Mutating a nanobody against a redoxin domain-containing protein

The target, a redoxin domain-containing protein from a Rhodocyclaceae bacterium: MAPLRPMLIRPFACMLVAMLAGGCGSNPAVGDIYTEWDRAGGCGSGDTRPWGVSVGGAALGPCMFPGRFLWITYDALWCNNCERQLQASADAARRAPESSVFVVVVGGGHHVHQAATAADLQARARHFELDPLHVVSEGVTQRMLPQHALIGPDGHTWLRHVGELDADAMLATVEAFQRGNRQPPSFSR

The starting nanobody, numbered sequentially like the target: QVQLAETGGGLVQPGGARTLSCAASESISNLFVMGWYRQAPGKPRELVAEILVIGIALYGDSLKGRFTISRDNAANTVNLQMNNLAPEDTALYYCNARRYRRGERYEYWGQGTQVTVSS

A model of the two together, with the target as the first chain:
């Protein structure tokens, strides 16, 4: 068994100081944890290859939405703090303009070192009323959860955020980035 | 209704600095995009800077590096630090805020504060 547990200190360990709402230590900086979904280098020219298959059976990957904003909510089945986030992400997805797509990427099953099964993902999508075409597993990833990324229409990562966001905050953020005279922030990694 | 009050305008020499402040009548701690726009005589209103409730600052095209926007949740203000001011920065500067609530978008404007850069 890999010694990843000390690095990712189980979410319940953050509750030692107080209730979940205010008891965790300092959050990591934006962009501290990466995967292929939100890498700093972005998408190559013409890259539309999928990184996985969604619950609904469609190929899904971070580079498959050129010209649109892609909001990624990172989740895991072991993450109790993520339930309110998935409710908010589902609400944001229903209210979002067609110029943006909301996706849930699941990085763990019922245990911190297991991937979610297809049946687990289906149950999760159903429970939180997520679009099954936009729910996918990334296997096992040790993230601070909940976590988000925004991929711009250019295929580059424009936002990384650790922490809970309600639907209004997510939609307000997308609107601010959709204004056409901004440059996205640059990430070192 | 949210009311926005700008302060900090006035006359400044070229190369000088100035800080604008925008006070809000209600809490700015959640779900706001707040920022500054400016309008010079005979020109359209343009974005200067805005800051998201999640702390990310966005700037107009050529203003990054000279201007800095910040949020002070305790004072309930959004501030614009302007450095190395030039005559082309002369304009009426407006505070703007946006709130999203249950699918509805609300936008608020201050009355503006004049910044004049002249010798």

All structures and binding effects here come from computation, not from measurement.

The first variant is Gly103Trp in CDR3, where the glycine only grazes the target's Arg95 and Asp168. With this mutation, the binder is predicted to grip the target worse. The complex cannot be modelled reliably, so a lack of room for tryptophan is only a guess. The starting design remains the template.

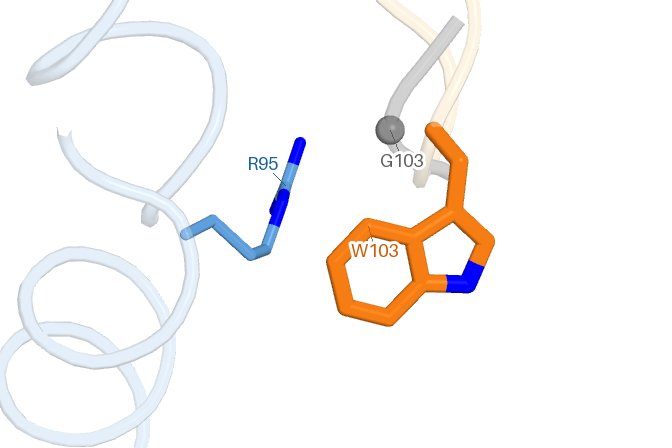
Gly103Trp laid onto the earlier pose near the target's Arg95, with the old side chain gray, the new one orange and target residues blue. These views use one predicted model apiece and draw its polar contacts as dashes; the discussion ignores those that don't recur across predictions.

Ala57Leu changes a CDR2 residue with no consistent target contact. The mutation is predicted to help binding, and it joins the template. The leucine just brushes the target's Pro185, while the binder's Ile54 trades contact with the target's His161 for Thr173. The loop may settle differently, but these contacts hardly explain the gain.

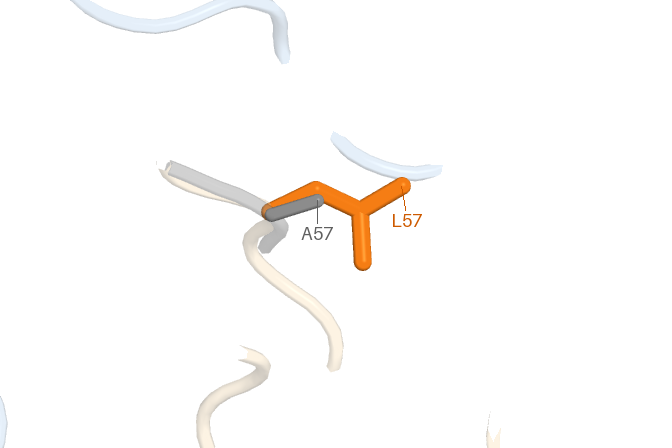
Ala57Leu, with no target residue near enough to draw.

Tyr100Phe and Arg105Lys come together in CDR3. The tyrosine lies against the target's Asp168 and Ala172 and hydrogen-bonds to Glu175; the arginine forms a salt bridge with Glu175, close to the like-charged Arg179. The pair shifts predicted binding strongly for the better, and both are kept. Lys105 preserves the arginine's contacts, while Phe100 gives up the hydrogen bond, still touches Glu175 and adds the target's Leu171. Backbone hydrogen bonds appear from the binder's Arg102 to the target's Arg95 and Asp168, and from its Gly103 to Asp168. The loop probably seats better, though neither mutation can take sole credit.

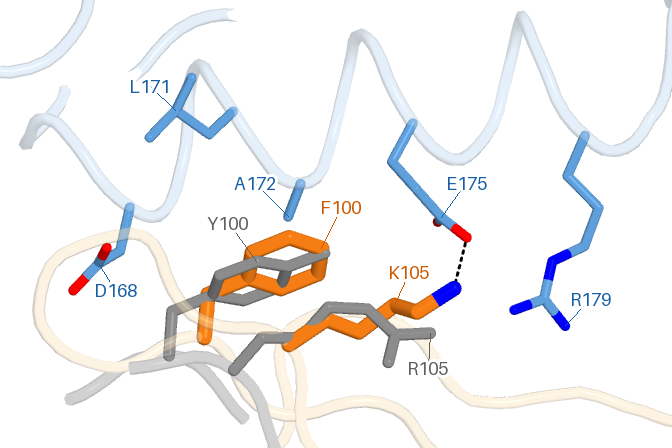
Tyr100Phe and Arg105Lys with the target's Asp168, Leu171, Ala172, Glu175 and Arg179.

Phe32His alters a CDR1 ring resting on the target's Asp168, Ala169 and Ala172. With it, predicted binding improves, and His32 enters the template. Histidine touches the same residues, so the contacts offer no explanation, though a smaller, more polar ring may suit the acidic surroundings.

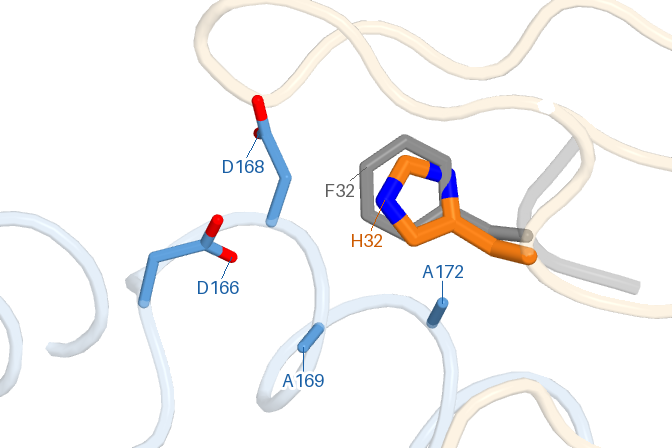
Phe32His with the target's Asp166, Asp168, Ala169 and Ala172.

Gly103Tyr replaces the glycine whose backbone now bonds to the target's Asp168. This binder is expected to grip the target worse, and glycine stays. The tyrosine leans on the target's Arg95, but the pose moves and binder residues 102 and 103 both lose their bonds to Asp168. As with tryptophan, a bulky ring seems to disturb a loop shape that glycine allows.

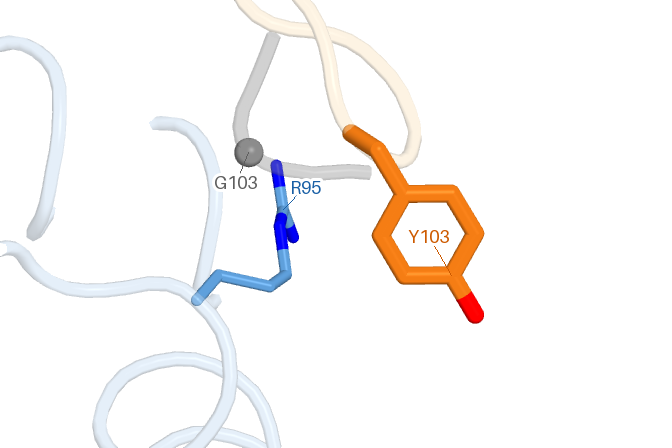
Gly103Tyr near the target's Arg95, with the old binder laid onto the new pose.

Arg98Asn changes a CDR3 residue that lies against the target's Glu175 and Arg179 and makes a salt bridge to the former. The mutation is predicted to hinder binding and is dropped. Asparagine scarcely reaches Arg179, which swaps its salt bridge from the binder's Glu107 to Glu50. The shorter side chain probably leaves this patch poorly covered.

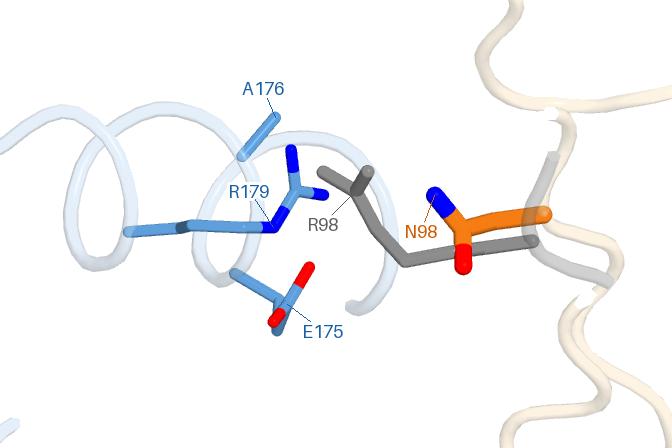
Arg98Asn with the target's Glu175, Ala176 and Arg179.

Leu58Phe sits in CDR2, where the leucine contacts the target's Ala176, Phe177 and Asn181. In the template, it leaves predicted binding about where it was, so leucine stays. The ring keeps Ala176 and Phe177 and exchanges Asn181 for Arg182. Either hydrophobic side chain apparently covers this patch adequately.

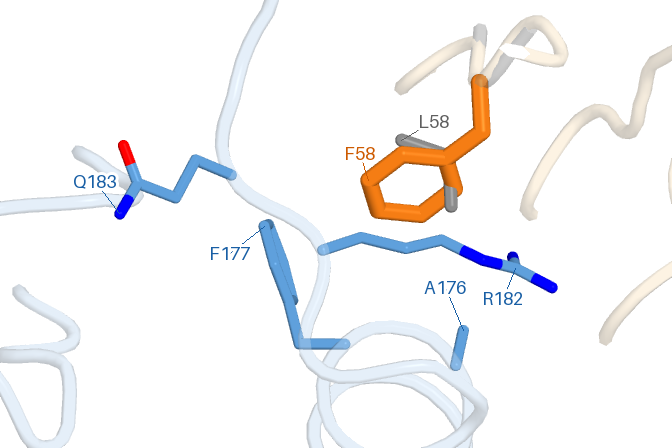
Leu58Phe with the target's Ala176, Phe177, Arg182 and Gln183, the old binder laid onto the new pose.

Phe100Arg replaces the ring spanning the target's Asp168, Leu171, Ala172 and Glu175. With it, predicted binding weakens, and the template stands. The arginine gains a salt bridge to Glu175 but sits near the target's positive Arg95. The binder's Arg98 loses Glu175, and its Arg102 loses the bond to Arg95. The new charge seems to displace existing interactions.

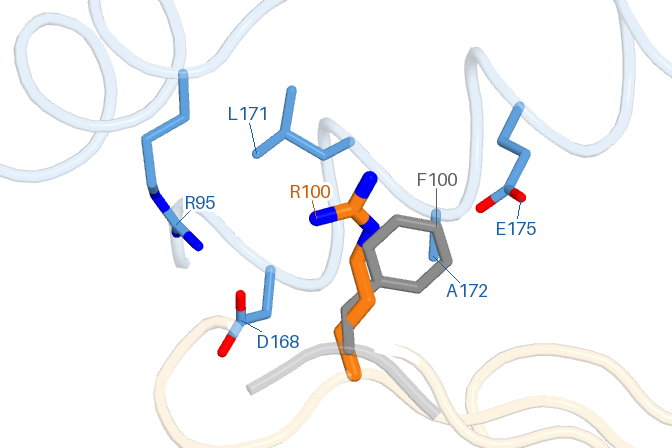
Phe100Arg with the target's Arg95, Asp168, Leu171, Ala172 and Glu175.

Arg98Tyr again changes the residue that covers the target's Glu175 and Arg179. This binder is predicted to grip about the same, and arginine is retained. Tyrosine forfeits the salt bridge but lies against both residues and hydrogen-bonds to the backbone of the target's Ala176. Set beside asparagine, this suggests that reach and packing can stand in for positive charge.

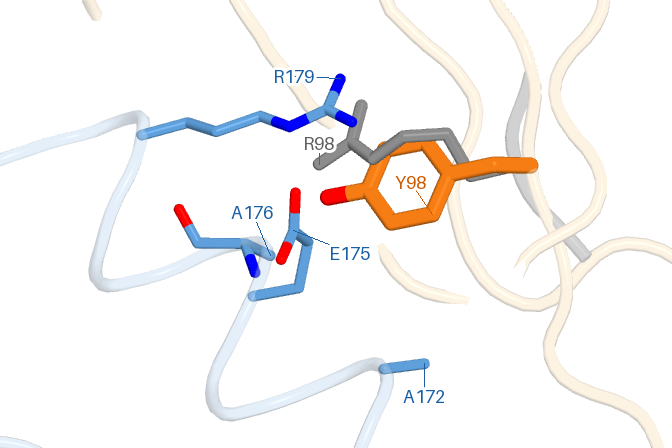
Arg98Tyr with the target's Ala172, Glu175, Ala176 and Arg179.

Glu107Trp replaces a CDR3 glutamate that forms a salt bridge with the target's Arg179. It is predicted to hinder binding severely and is discarded. Tryptophan rests against Arg179, but the binder's Arg98 loses its packing and Arg102 its bond to the target's Arg95. The glutamate probably offsets the crowding of Arg179 by the binder's positive Arg98 and Lys105, though the added bulk may also matter.

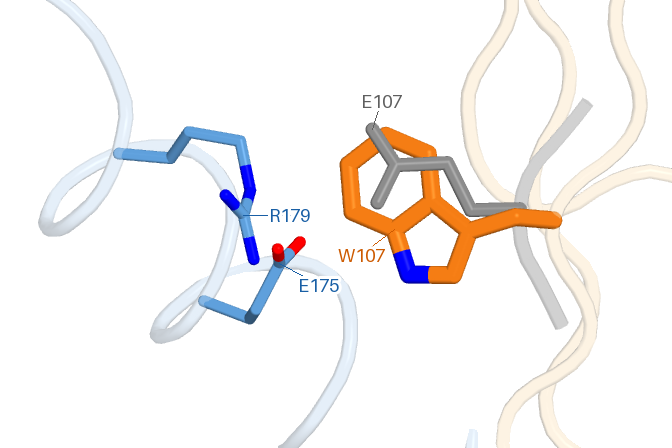
Glu107Trp with the target's Glu175 and Arg179.

Phe100Lys returns to the ring over the target's Leu171 and Ala172. Placed in the template, it shifts predicted binding sharply for the worse and is not kept. Lysine touches everything the ring did and forms a salt bridge with the target's Glu175, yet the binder's Arg98 again loses Glu175 and its Arg102 the bond to Arg95. A cation here seems to compete with Arg98.

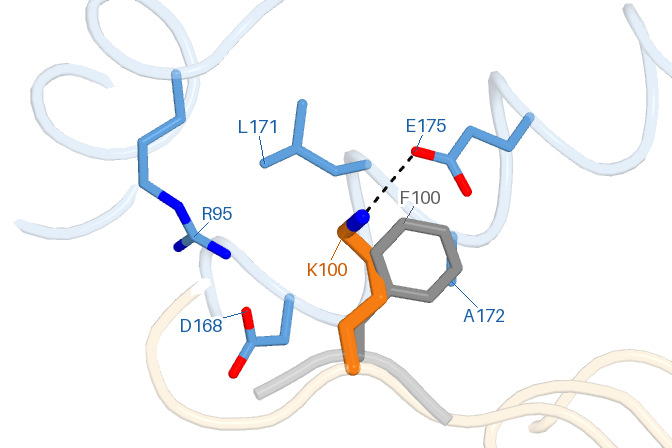
Phe100Lys with the target's Arg95, Asp168, Leu171, Ala172 and Glu175.

Phe100Leu puts an aliphatic side chain in place of that same ring. With it, predicted binding weakens greatly, so phenylalanine stays. Leucine keeps the target's Asp168, Leu171 and Ala172 but misses Glu175, and the backbone bonds from binder residues 102 and 103 vanish. Hydrophobicity alone seems insufficient; the flat ring may support the loop.

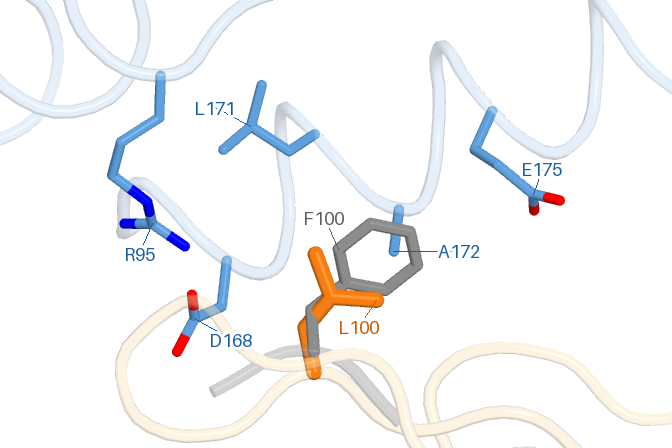
Phe100Leu with the target's Arg95, Asp168, Leu171, Ala172 and Glu175.

Arg102Asn changes a CDR3 residue with backbone hydrogen bonds to the target's Arg95 and Asp168. This binder is expected to grip about the same, and the template is unchanged. Asparagine keeps both bonds, so the side chain probably matters little.

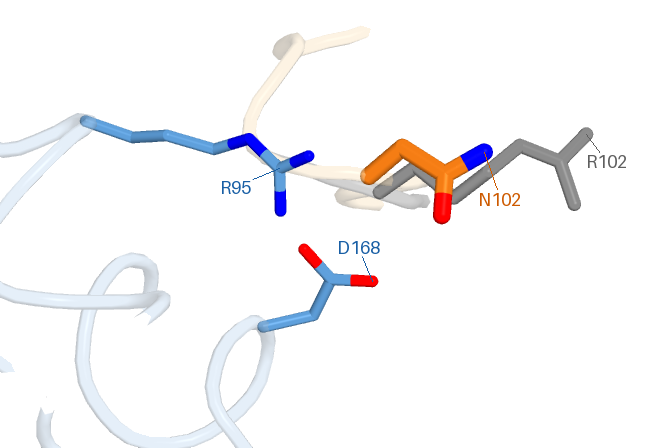
Arg102Asn with the target's Arg95 and Asp168.

Leu57Ala and Phe100Tyr restore two starting residues. The leucine has no lasting target contact, while the phenylalanine spans the target's Asp168, Leu171, Ala172 and Glu175. Together they are predicted to hinder binding, and neither is adopted. Ala57 makes no stable contact either, Tyr100 loses Glu175, and the backbone bonds from binder residues 102 and 103 disappear. The hydroxyl may unseat the loop, but the alanine could share the blame.

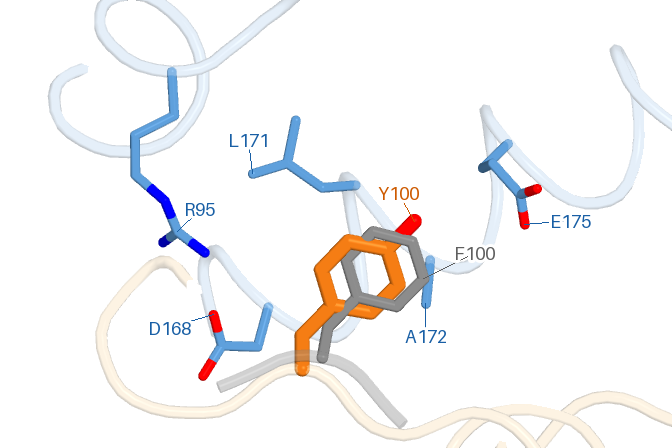
Phe100Tyr with the target's Arg95, Asp168, Leu171, Ala172 and Glu175.

Phe100Trp enlarges the ring lying between the target's Asp168 and Glu175. It leaves predicted binding essentially where it was, and phenylalanine is retained. Tryptophan makes the same contacts, suggesting that the site accepts a larger flat, mostly nonpolar surface without rewarding it.

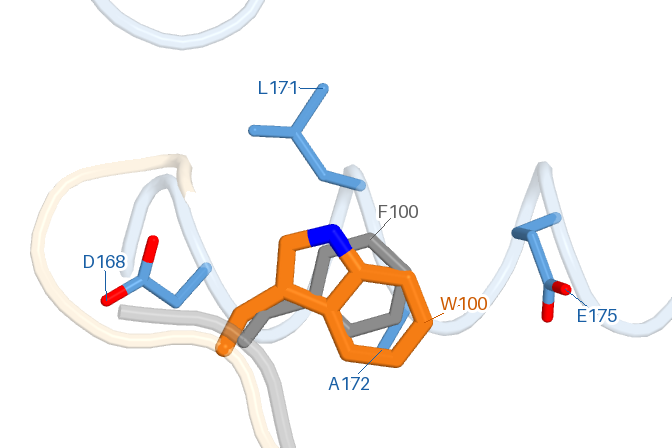
Phe100Trp with the target's Asp168, Leu171, Ala172 and Glu175.

Leu58Phe and Phe100Asp together alter the residues over the target's Ala176 and Phe177 and over its Leu171 and Ala172, respectively. With both, predicted binding weakens greatly, and both are dropped. Phe58 sits much as it did alone, but Asp100 makes only glancing contact, the pose moves, and the framework's Tyr37 loses its hydrogen bond to the target's Arg179. Since Leu58Phe alone looks neutral, the likely cause is a short acid placed between the target's Asp168 and Glu175.

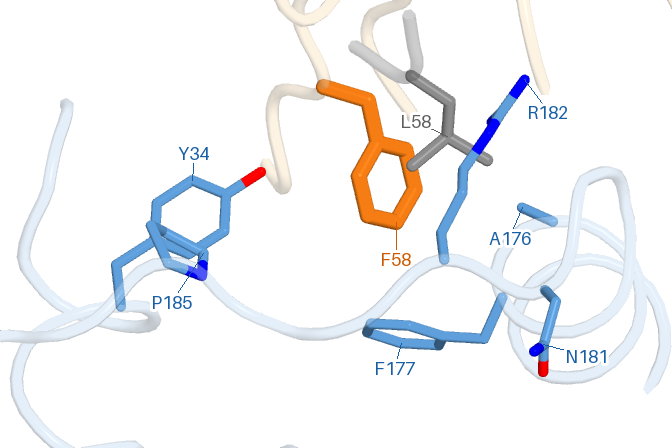
Leu58Phe with the target's Tyr34, Ala176, Phe177, Asn181, Arg182 and Pro185.

Phe100Val puts a small, branched side chain where the ring covers the target's Asp168, Leu171, Ala172 and Glu175. This binder is predicted to grip worse, and the template stands. Valine misses Glu175, the binder's Lys105 loses its salt bridge there, and its Tyr37 loses the bond to the target's Arg179. Valine probably covers too little, though the contacts do not settle why leucine fares worse still.

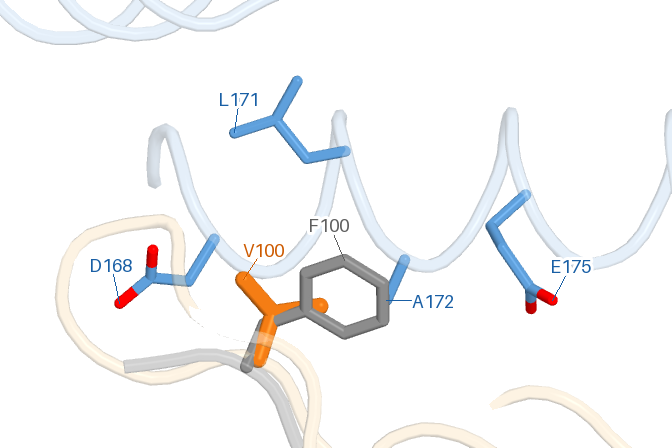
Phe100Val with the target's Asp168, Leu171, Ala172 and Glu175.

The best design carries Phe32His, Ala57Leu, Tyr100Phe and Arg105Lys, has a confidently modelled interface and is predicted to bind far better than the start: QVQLAETGGGLVQPGGARTLSCAASESISNLHVMGWYRQAPGKPRELVAEILVIGILLYGDSLKGRFTISRDNAANTVNLQMNNLAPEDTALYYCNARRFRRGEKYEYWGQGTQVTVSS

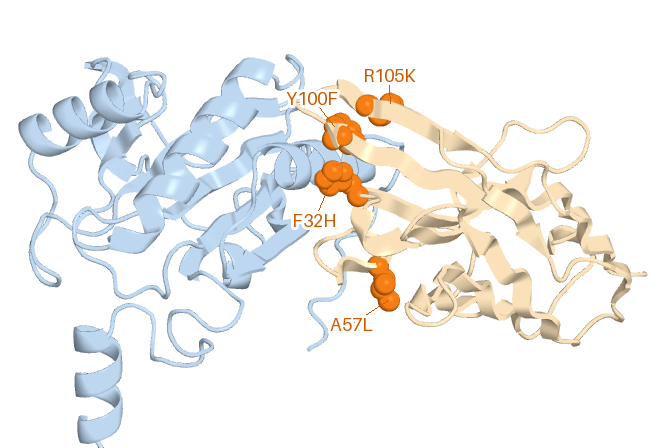
The final complex, with the target pale blue, the binder pale orange and the mutated side chains as orange spheres.

The predictions favor a binder that covers the target's helical face from Asp168 to Arg179. Binder position 100 does best with phenylalanine or tryptophan over Leu171 and Ala172; charged and aliphatic residues fare worse, and tyrosine probably does too. Beside it, the backbone of binder residues 102 and 103 bonds to the target's Arg95 and Asp168, tolerating arginine or asparagine at 102 but favoring glycine over bulky rings at 103.

Around the target's Glu175 and Arg179, the models favor a long side chain at binder position 98, arginine or tyrosine rather than asparagine, and glutamate rather than tryptophan at 107, with Lys105 and Tyr37 adding polar contacts. Elsewhere on the binder, histidine beats phenylalanine at 32, leucine beats alanine at 57 for unclear reasons, and leucine or phenylalanine serves at 58. The untested Leu52, Ile54 and Ile56 supply hydrophobic cover across the target's Leu159, Thr173 and Ala176. Above all, the predictions argue against buying one new contact at the cost of those that hold CDR3 in place.